The target is a bacterial four helix bundle protein. The binding site combines helical surface with neighbouring loops and carries both charged and hydrophobic side chains.

Target sequence: MNENSIKNFYDLGAWKKGHQLIIKIYQITERFPKEEVFGITSQLRRASSSVTANMAEGFARYHYNDKIRFYYQARGSVAEVQNFLLLARDLKLIDKESCQQLGETSKDVEKLINGLIRSIEKQK

Starting antibody Fv: VH: QVQLVQSGAEVKKPGSSVKVSCKASGGTSDNYIISWVRQAPGQGLEYLGWIAPELGEIKYNEKFKGRVTITADKSTSTAYMELSSLRSEDTAVYYCARDEVDESDKITIGVYWGQGTMVTVSS VL: DVVMTQSPLSLPVTLGQPASISCRSSQSLLFSNGNNYLYWFQQRPGQSPRRLIYKASNRASGVPDRFSGSGSGTDFTLKISRVEAEDVGVYYCMQTVRQIETFGQGTKLEIK

Here is the predicted structure of the unmutated complex.
């Protein structure tokens, strides 16, 4: 629990962890063959970027009912990242350990988003 | 069928810059890569870098980092390569090549090539 | 950087005879998905490069069946079963397993 005021979207713990996930996704997809640029590379990067984009949008909304819808969308984008990580593993683009580590990071992001959603629900 | 037409030959002085254009006609996909490859007289092929315009993604060969700028204008289907601080060893034919997405949503490398642009750097 | 080494660098061949060009990479081009990310290009005198083989063994559209590619890992071969006059030119292997592509030095094929 952060006792300091949250003034910007980048103060959100969920955002910070989501941003770390994006960086890790870009790093691992950099190793993929050029032929995957429009394949799973693009899909992973788009899904992970949507996580924090939806958090920033939700943070900027005035009404709690609007905010929570974007935070739900952010959570949906985390599930999409998890889906593409499993695909990348099964297509052998990443090894089992990398998939597991990124999967754990994505679950941490999901937990933080759930906390954010619960906080908004209490303020309605 | 895609055709790639490059800008004409250029003669440049050391220390100046050159900008080569590569205009595509006939392409229907937004998912493509434009690559730049050069060939010095009597020498082999060397990559400079590439751009995926739809993704805004660019890669440069580290050898040319800081001297090469690759851009694209999607509205005119034209890619550009600019090489600055020219030296005599930059004298080469500069090619653009287009990589296309196949039916598997994977890039197929080196499908189309431009005619080449001779850049001569001399005092 | 992945270093690509071709041999021979010069290849004189009698018309109608087979030709073989070797390409060796400093790193494996076999990716974890089972693909070999190795390409062969032909450059005829005064022309732009033309793709012959993609992913080690797949012939590009419009390339005659006398051209074939084989190999895996670090060792690859381009074969021409019967050399024709129009096959004169320089042949390059290229890797795409690492994001900046690198070419071999080229093999100049000539009719003797």
């Amino acid at each position: 629990m952060n006792e300091n005021s949250i003034k910007n979207f980048y103060d959100l713990g969920a955002w910070k962890k989501g941003h770390q996930l994006i960086i890790k996704i870009y790093q691992i997809t950099e190793r993929f063959p050029k032929e995957e640029v429009f394949g799973i590379t693009s899909q992973l990067r788009r899904a992970s970027s949507s996580v924090t984009a939806n958090m920033a949008e939700g943070f900027a909304r005035y009404h709690y009912n609007d905010k929570i819808r974007f935070y739900y969308q952010a959570r949906g984008s985390v599930a999409e990242v998890q889906n593409f990580l499993l695909l990348a593993r099964d297509l052998k683009l990443i090894d089992k350990e990398s998939c597991q580590q990124l999967g754990e990071t994505s679950k941490d992001v999901e937990k933080l988003i759930n906390g954010l959603i619960r906080s908004i629900e209490k303020q309605k | 069928q895609v055709q790639l037409v490059q800008s004409g030959a250029e003669v440049k002085k050391p220390g100046s810059s050159v900008k080569v254009s590569c205009k595509a006609s006939g392409g229907t996909s937004d998912n493509y890569i434009i690559s730049w490859v050069r060939q010095a007289p009597g020498q082999g092929l060397e990559y400079l870098g590439w751009i995926a315009p739809e993704l805004g993604e660019i890669k440069y060969n580290e050898k040319f980092k800081g001297r090469v700028t690759i851009t694209a204008d999607k509205s005119t289907s034209t890619a550009y390569m600019e090489l600055s601080s020219l030296r005599s060893e930059d004298t080469a034919v500069y090619y653009c090549a287009r990589d296309e997405v196949d039916e598997s949503d994977k890039i197929t490398i080196g499908v189309y090539w431009g005619q080449g642009t001779m850049v001569t750097v001399s005092s | 950087d992945v270093v690509m080494t071709q041999s021979p660098l010069s290849l004189p061949v009698t018309l109608g005879q087979p030709a073989s060009i070797s390409c060796r990479s400093s790193q494996s081009l076999l990716f974890s998905n089972g693909n070999n990310y190795l390409y062969w290009f032909q450059q005829r005198p005064g022309q732009s490069p033309r793709r012959l083989i993609y992913k080690a063994s797949n012939r590009a559209s419009g390339v005659p069946d006398r051209f074939s590619g084989s190999g895996s890992g670090t060792d690859f071969t381009l074969k021409i079963s019967r050399v024709e006059a129009e096959d004169v030119g320089v042949y390059y292997c290229m890797q795409t397993v690492r994001q900046i592509e690198t070419f071999g030095q080229g093999t100049k094929l000539e009719i003797k």

Heavy and light chain residues carry the prefixes H: and L:, and target residues have none. Numbering is sequential along each chain and follows no antibody scheme. All structures and outcomes here come from computation, not from measurement. Each round mutates the template, the best design so far.

Round 1 applies H:A52M/H:D105W/H:K106N/L:Q99N to the starting design. H:A52 rests on F38, H:D105 grazes F38 and G39, H:K106 forms a salt bridge with E36, and L:Q99 lies against E30. The variant is predicted to bind better and becomes the template. H:M52 reaches V37, H:I33 and H:D99 meet F38, and L:T96 gains a backbone hydrogen bond with K34. These gains may outweigh losing the E36 salt bridge and the H:L55 packing.

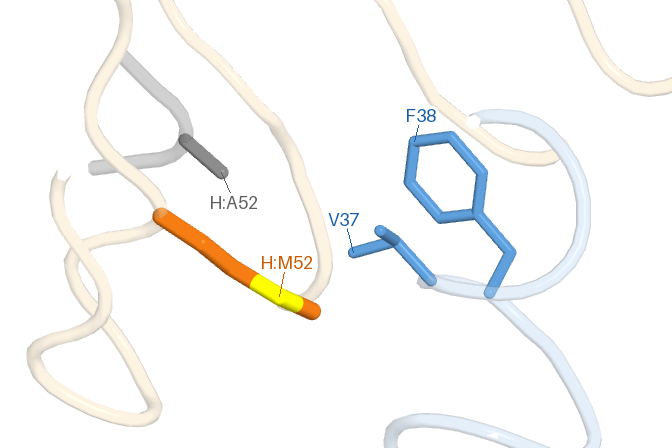
H:A52M beside V37 and F38, with the old side chain gray, the new one orange and target residues blue. Dashes in these pictures mark polar contacts in a single prediction; the text goes by what most predictions agree on, which may be fewer bonds.

Round 2 tries H:M52L/H:D99S/L:N33Y. H:M52 touches V37, H:D99 pairs with K34 and meets F38, and L:N33 lies against K92. The modelled interaction gets much weaker, and no reliable pose emerges. Removing a negative charge next to K34 is a plausible cause, though it is not tested alone.

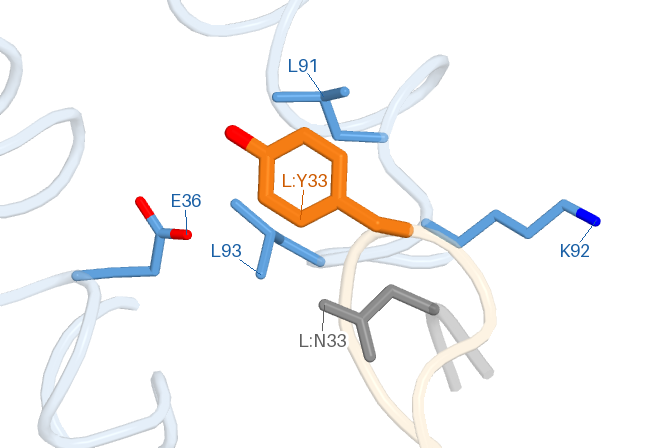
L:N33Y with E36, L91, K92 and L93.

Round 3 makes H:E100D/L:Y37V/L:V97I/L:I100L. L:Y37 covers P33 and E35, H:E100 brushes F38, L:V97 skims R31 to P33, and L:I100 has no lasting contact. The set is predicted to be deleterious. The new residues keep the same partners, while H:W50 loses V37 and packing appears elsewhere on F38 and L93. Valine may cover P33 less fully than a ring does.

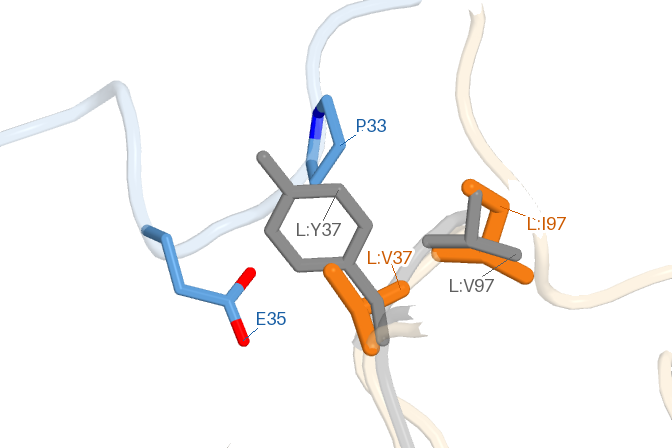
L:Y37V/L:V97I with P33 and E35.

Round 4 brings H:W105D/H:I107V/L:N99Q, restoring two starting residues. H:I107 sits against E35 and F38, L:N99 grazes E30, and H:W105 has no stable partner. This variant is predicted to bind better and takes over as template. H:V107 keeps the same neighbours and the restored residues add little contact, so the reason is unclear.

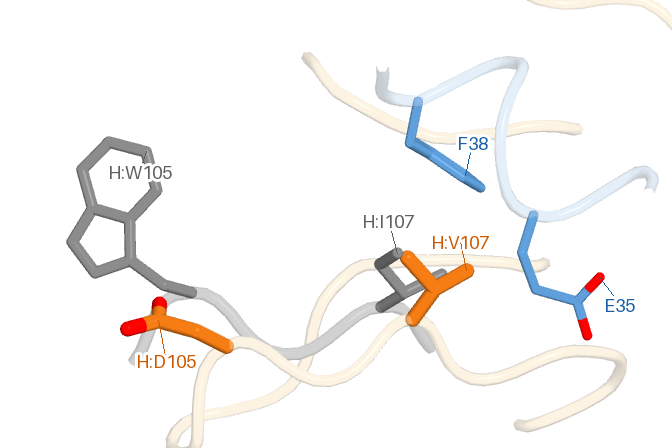
H:I107V/H:W105D with E35 and F38.

Round 5 tests H:Y32W/H:M52I/L:R98W/L:Q99R. H:M52 now spans V37 and F38, H:Y32 and L:Q99 touch the target lightly, and L:R98 has no regular partner. The combination is predicted to be severely damaging, and the Fv cannot be placed with confidence. Added bulk and branching may crowd the interface.

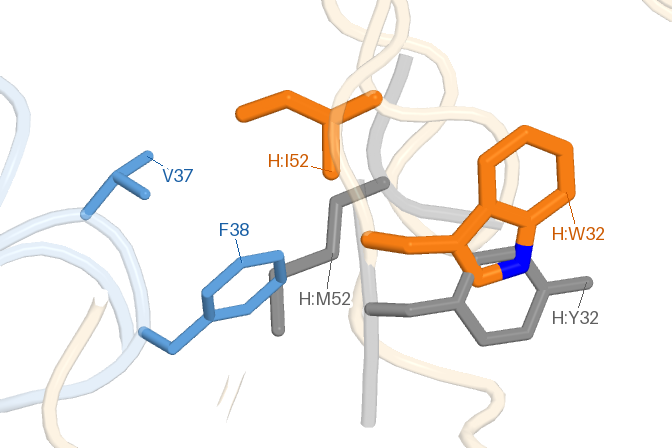
H:M52I/H:Y32W with V37 and F38.

Round 6 introduces H:S35G/H:V101T/H:V107I/L:N33Q. H:S35 hydrogen bonds to K34, both valines meet F38, H:V107 also meets E35, and L:N33 skims L91 to L93. The variant is predicted to bind far worse. Glycine drops the bond to K34, H:T101 puts a hydroxyl near F38, and L:Q33 settles on L91 while L:S32 loses its bond to the K92 backbone. The lost hydrogen bonds probably contribute.

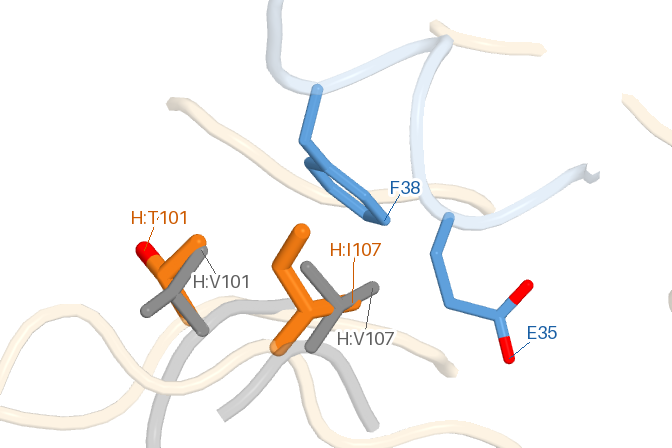
H:V107I/H:V101T with E35 and F38.

Round 7 combines H:N31R/H:N106K/L:T96S. H:N31 lies on F38, H:N106 has no lasting contact, and L:T96 hydrogen bonds to E35 and the K34 backbone. The modelled interaction gets weaker. H:K106 regains the E36 salt bridge and H:R31 still meets F38, but L:S96 keeps only the E35 bond and H:D99 leaves F38. These mixed changes point to no clear cause.

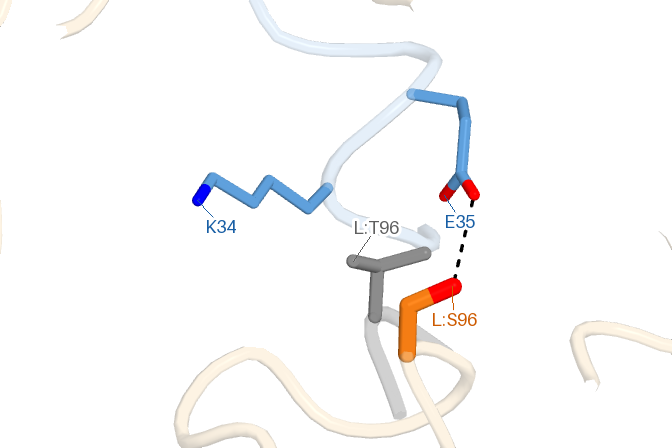
L:T96S with K34 and E35.

Round 8 makes H:S35Q/H:K59R/L:Y39E. H:S35 hydrogen bonds to K34, H:K59 pairs with E30, and L:Y39 hydrogen bonds to E35. The mutations are predicted to be strongly deleterious, leaving no dependable pose. Glutamate might repel E35, and glutamine may be too long for the space beside K34.

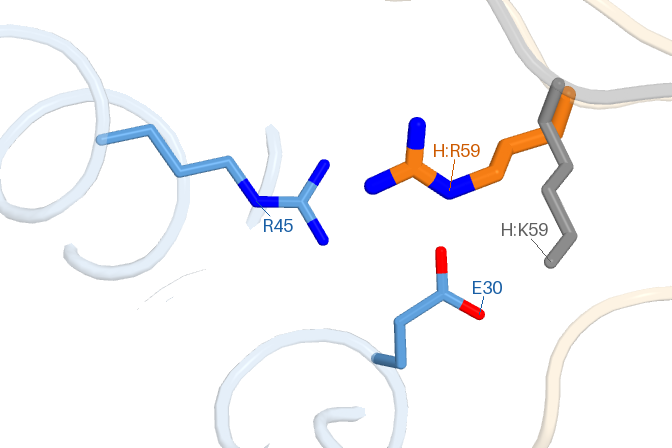
H:K59R with E30 and R45, the variant laid onto the template's pose.

Round 9 tries H:M52A/L:F31Y/L:V97L. H:M52 covers V37 and F38, L:F31 nestles among F32, P33 and L93, and L:V97 skims R31 to P33. This design is predicted to bind much worse. H:L55 returns to V37 and F38, L:Y31 gives up F32 and bonds to the L93 backbone, and H:I109 and L:Y39 lose packing against E35. The added hydroxyl may shift the light chain unfavorably.

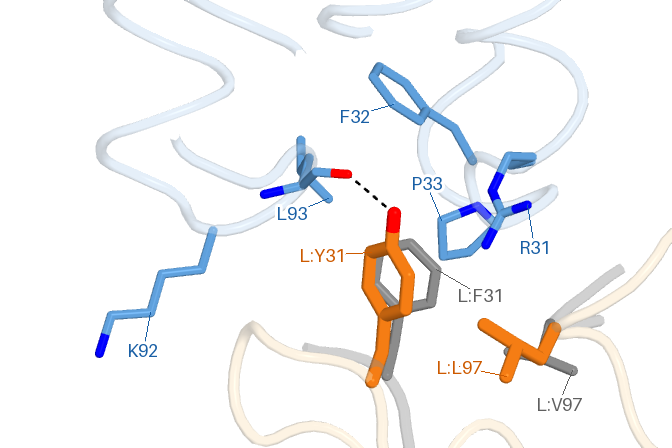
L:F31Y/L:V97L with R31, F32, P33, K92 and L93.

Round 10 introduces H:N31W/H:Y32W/H:S35W/L:F31Y. H:N31 rests on F38, H:Y32 brushes it, H:S35 bonds to K34, and L:F31 contacts F32, P33 and L93. The modelled interaction gets far weaker, with no trustworthy placement. Tryptophan in place of the small serine is a likely source of clashes, although any of the mutations could contribute.

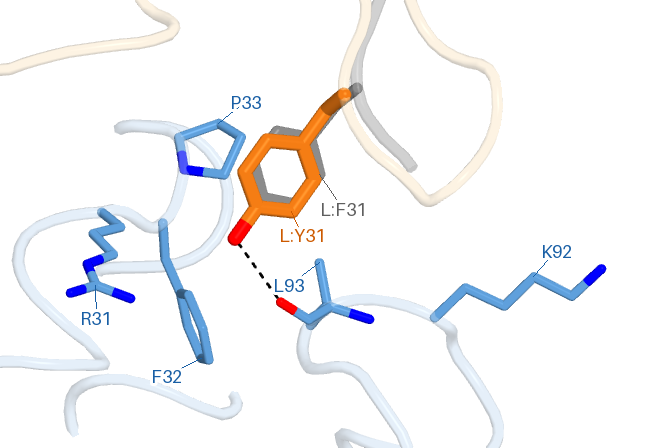
L:F31Y with R31, F32, P33, K92 and L93.

Round 11 tests H:V107W/L:F31L/L:Y37W. H:V107 meets E35 and F38, L:F31 meets F32, P33 and L93, and L:Y37 meets P33 and E35. The set is predicted to be highly damaging. The pose is too uncertain to read, but resizing both rings around P33 may spoil their fit.

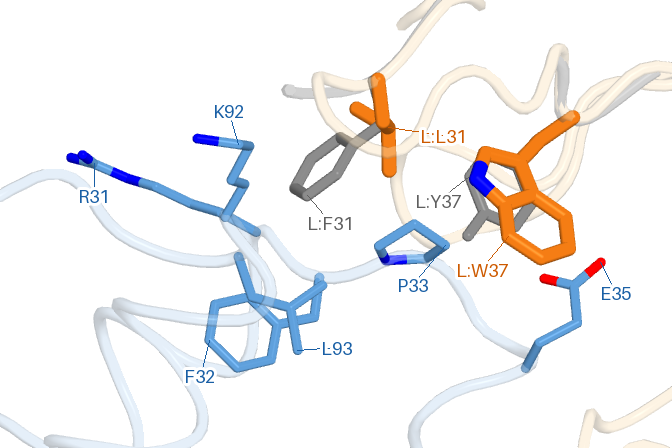
L:F31L/L:Y37W near F32, P33, E35 and L93, the variant laid onto the template's pose.

Round 12 applies H:Y32F/L:Y37F/L:V97A. L:Y37 lies against P33 and E35, while H:Y32 only grazes F38 and L:V97 grazes R31 to P33. The variant is predicted to bind far worse and has no reliable pose. The template's contacts do not explain so large a loss, though the missing hydroxyls or valine bulk might support the binding loops.

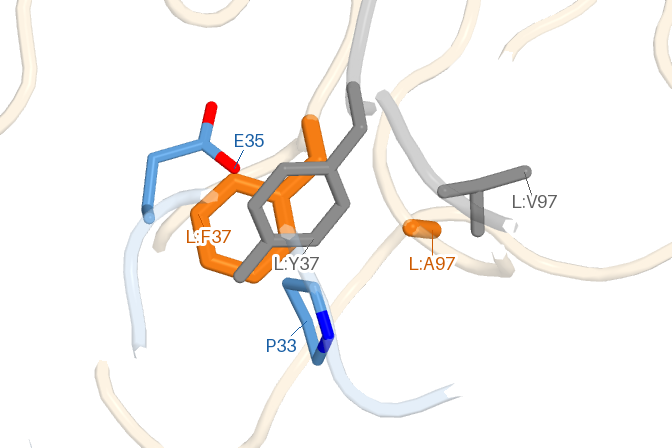
L:Y37F/L:V97A with P33 and E35.

Round 13 brings H:I33V/H:V107W/L:S32Y. H:I33 spans K34, V37 and F38, H:V107 meets E35 and F38, and L:S32 bonds to the K92 backbone. The mutations are predicted to be deleterious. H:V33 reaches only F38, H:W107 keeps its partners while H:V101 loses F38, and L:Y32 exchanges the hydrogen bond for packing against K92, I94 and D95. Thinner packing around K34, V37 and F38 may account for the loss.

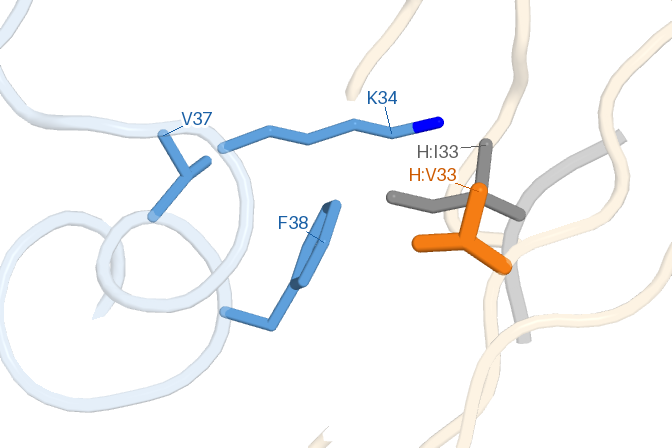
H:I33V with K34, V37 and F38.

Round 14 combines H:M52A/H:N106K/L:T96S. H:M52 covers V37 and F38, H:N106 has no stable partner, and L:T96 bonds to K34 and E35. The set is predicted to be beneficial and is carried forward. H:K106 pairs with E36, H:L55 regains V37 and F38, and H:D105 makes a backbone hydrogen bond with G39. L:S96 only brushes K34, and the H:S35 bond is lost. Round 7 shares two of these mutations, so the difference lies in adding H:M52A, omitting H:N31R, or both. Alanine may leave room for H:L55, although that does not suffice in round 9.

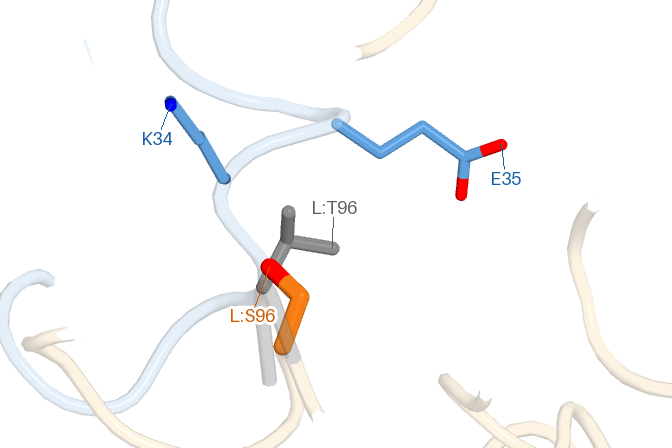
L:T96S beside K34 and E35.

Round 15 makes H:D105G/H:G110S/L:F31Y/L:Y37V. H:D105 bonds to G39, H:G110 has no regular contact, L:F31 meets R31, P33 and L93, and L:Y37 covers P33 and bonds to E35. The modelled interaction gets much weaker. L:Y31 bonds to E36, but L:V37 hardly reaches E35, and the bonds to the G39 and K92 backbones disappear. Every variant with L:F31Y or L:Y37V fares poorly, suggesting that the original rings fit better, though neither mutation is isolated.

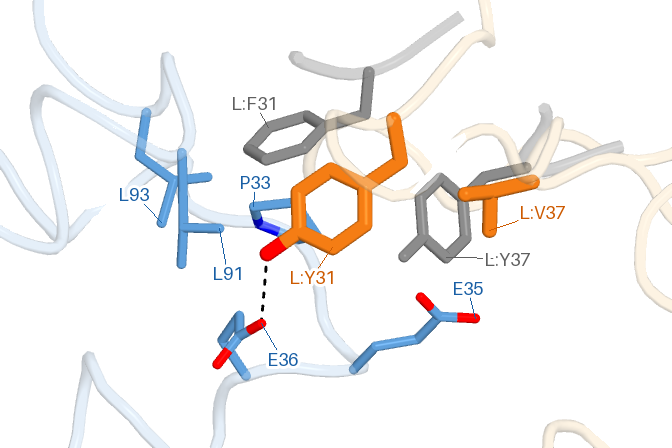
L:F31Y/L:Y37V with P33, E35, E36, L91 and L93, the old binder laid onto the new pose.

The best design comes from round 14 and is predicted to bind far better than the start. After the reversions, it differs from the start only by H:I107V/L:T96S.

Final sequence: VH: QVQLVQSGAEVKKPGSSVKVSCKASGGTSDNYIISWVRQAPGQGLEYLGWIAPELGEIKYNEKFKGRVTITADKSTSTAYMELSSLRSEDTAVYYCARDEVDESDKVTIGVYWGQGTMVTVSS VL: DVVMTQSPLSLPVTLGQPASISCRSSQSLLFSNGNNYLYWFQQRPGQSPRRLIYKASNRASGVPDRFSGSGSGTDFTLKISRVEAEDVGVYYCMQSVRQIETFGQGTKLEIK

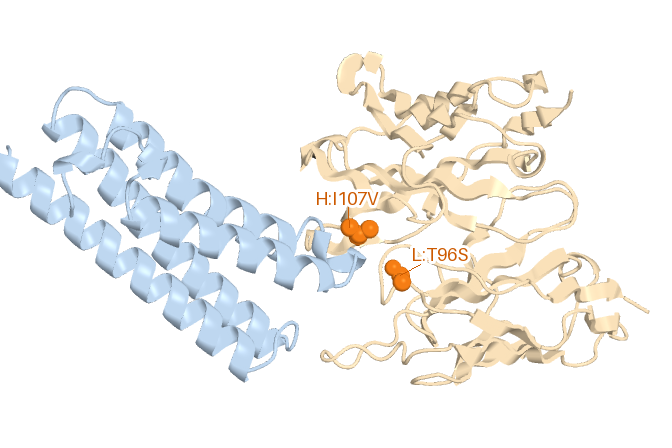
The final complex, with the target pale blue, the binder pale orange and side chains that differ from the start as orange spheres.

The predictions favor a binder that encloses the target stretch from P33 to F38. V37 and F38 take hydrophobic partners, supplied by H:I33, H:W50, H:A52, H:L55 and H:V101. Complementary charges surround them: H:D99 and L:E101 for K34, L:K55 for E35, H:K106 for E36, H:K59 for E30 and H:E57 for R45. P33 is best served by the rings of L:F31 and L:Y37, and the K92 backbone by the small hydroxyl side chain of L:S32. Near K34 and E35, the compact pair H:V107 and L:S96 is preferred.

Because mutations come in groups, the things to avoid are inferences. The predictions disfavor removing the acid beside K34, adding one beside E35, altering the rings around P33, shortening H:I33 and putting a bulky residue in place of H:S35.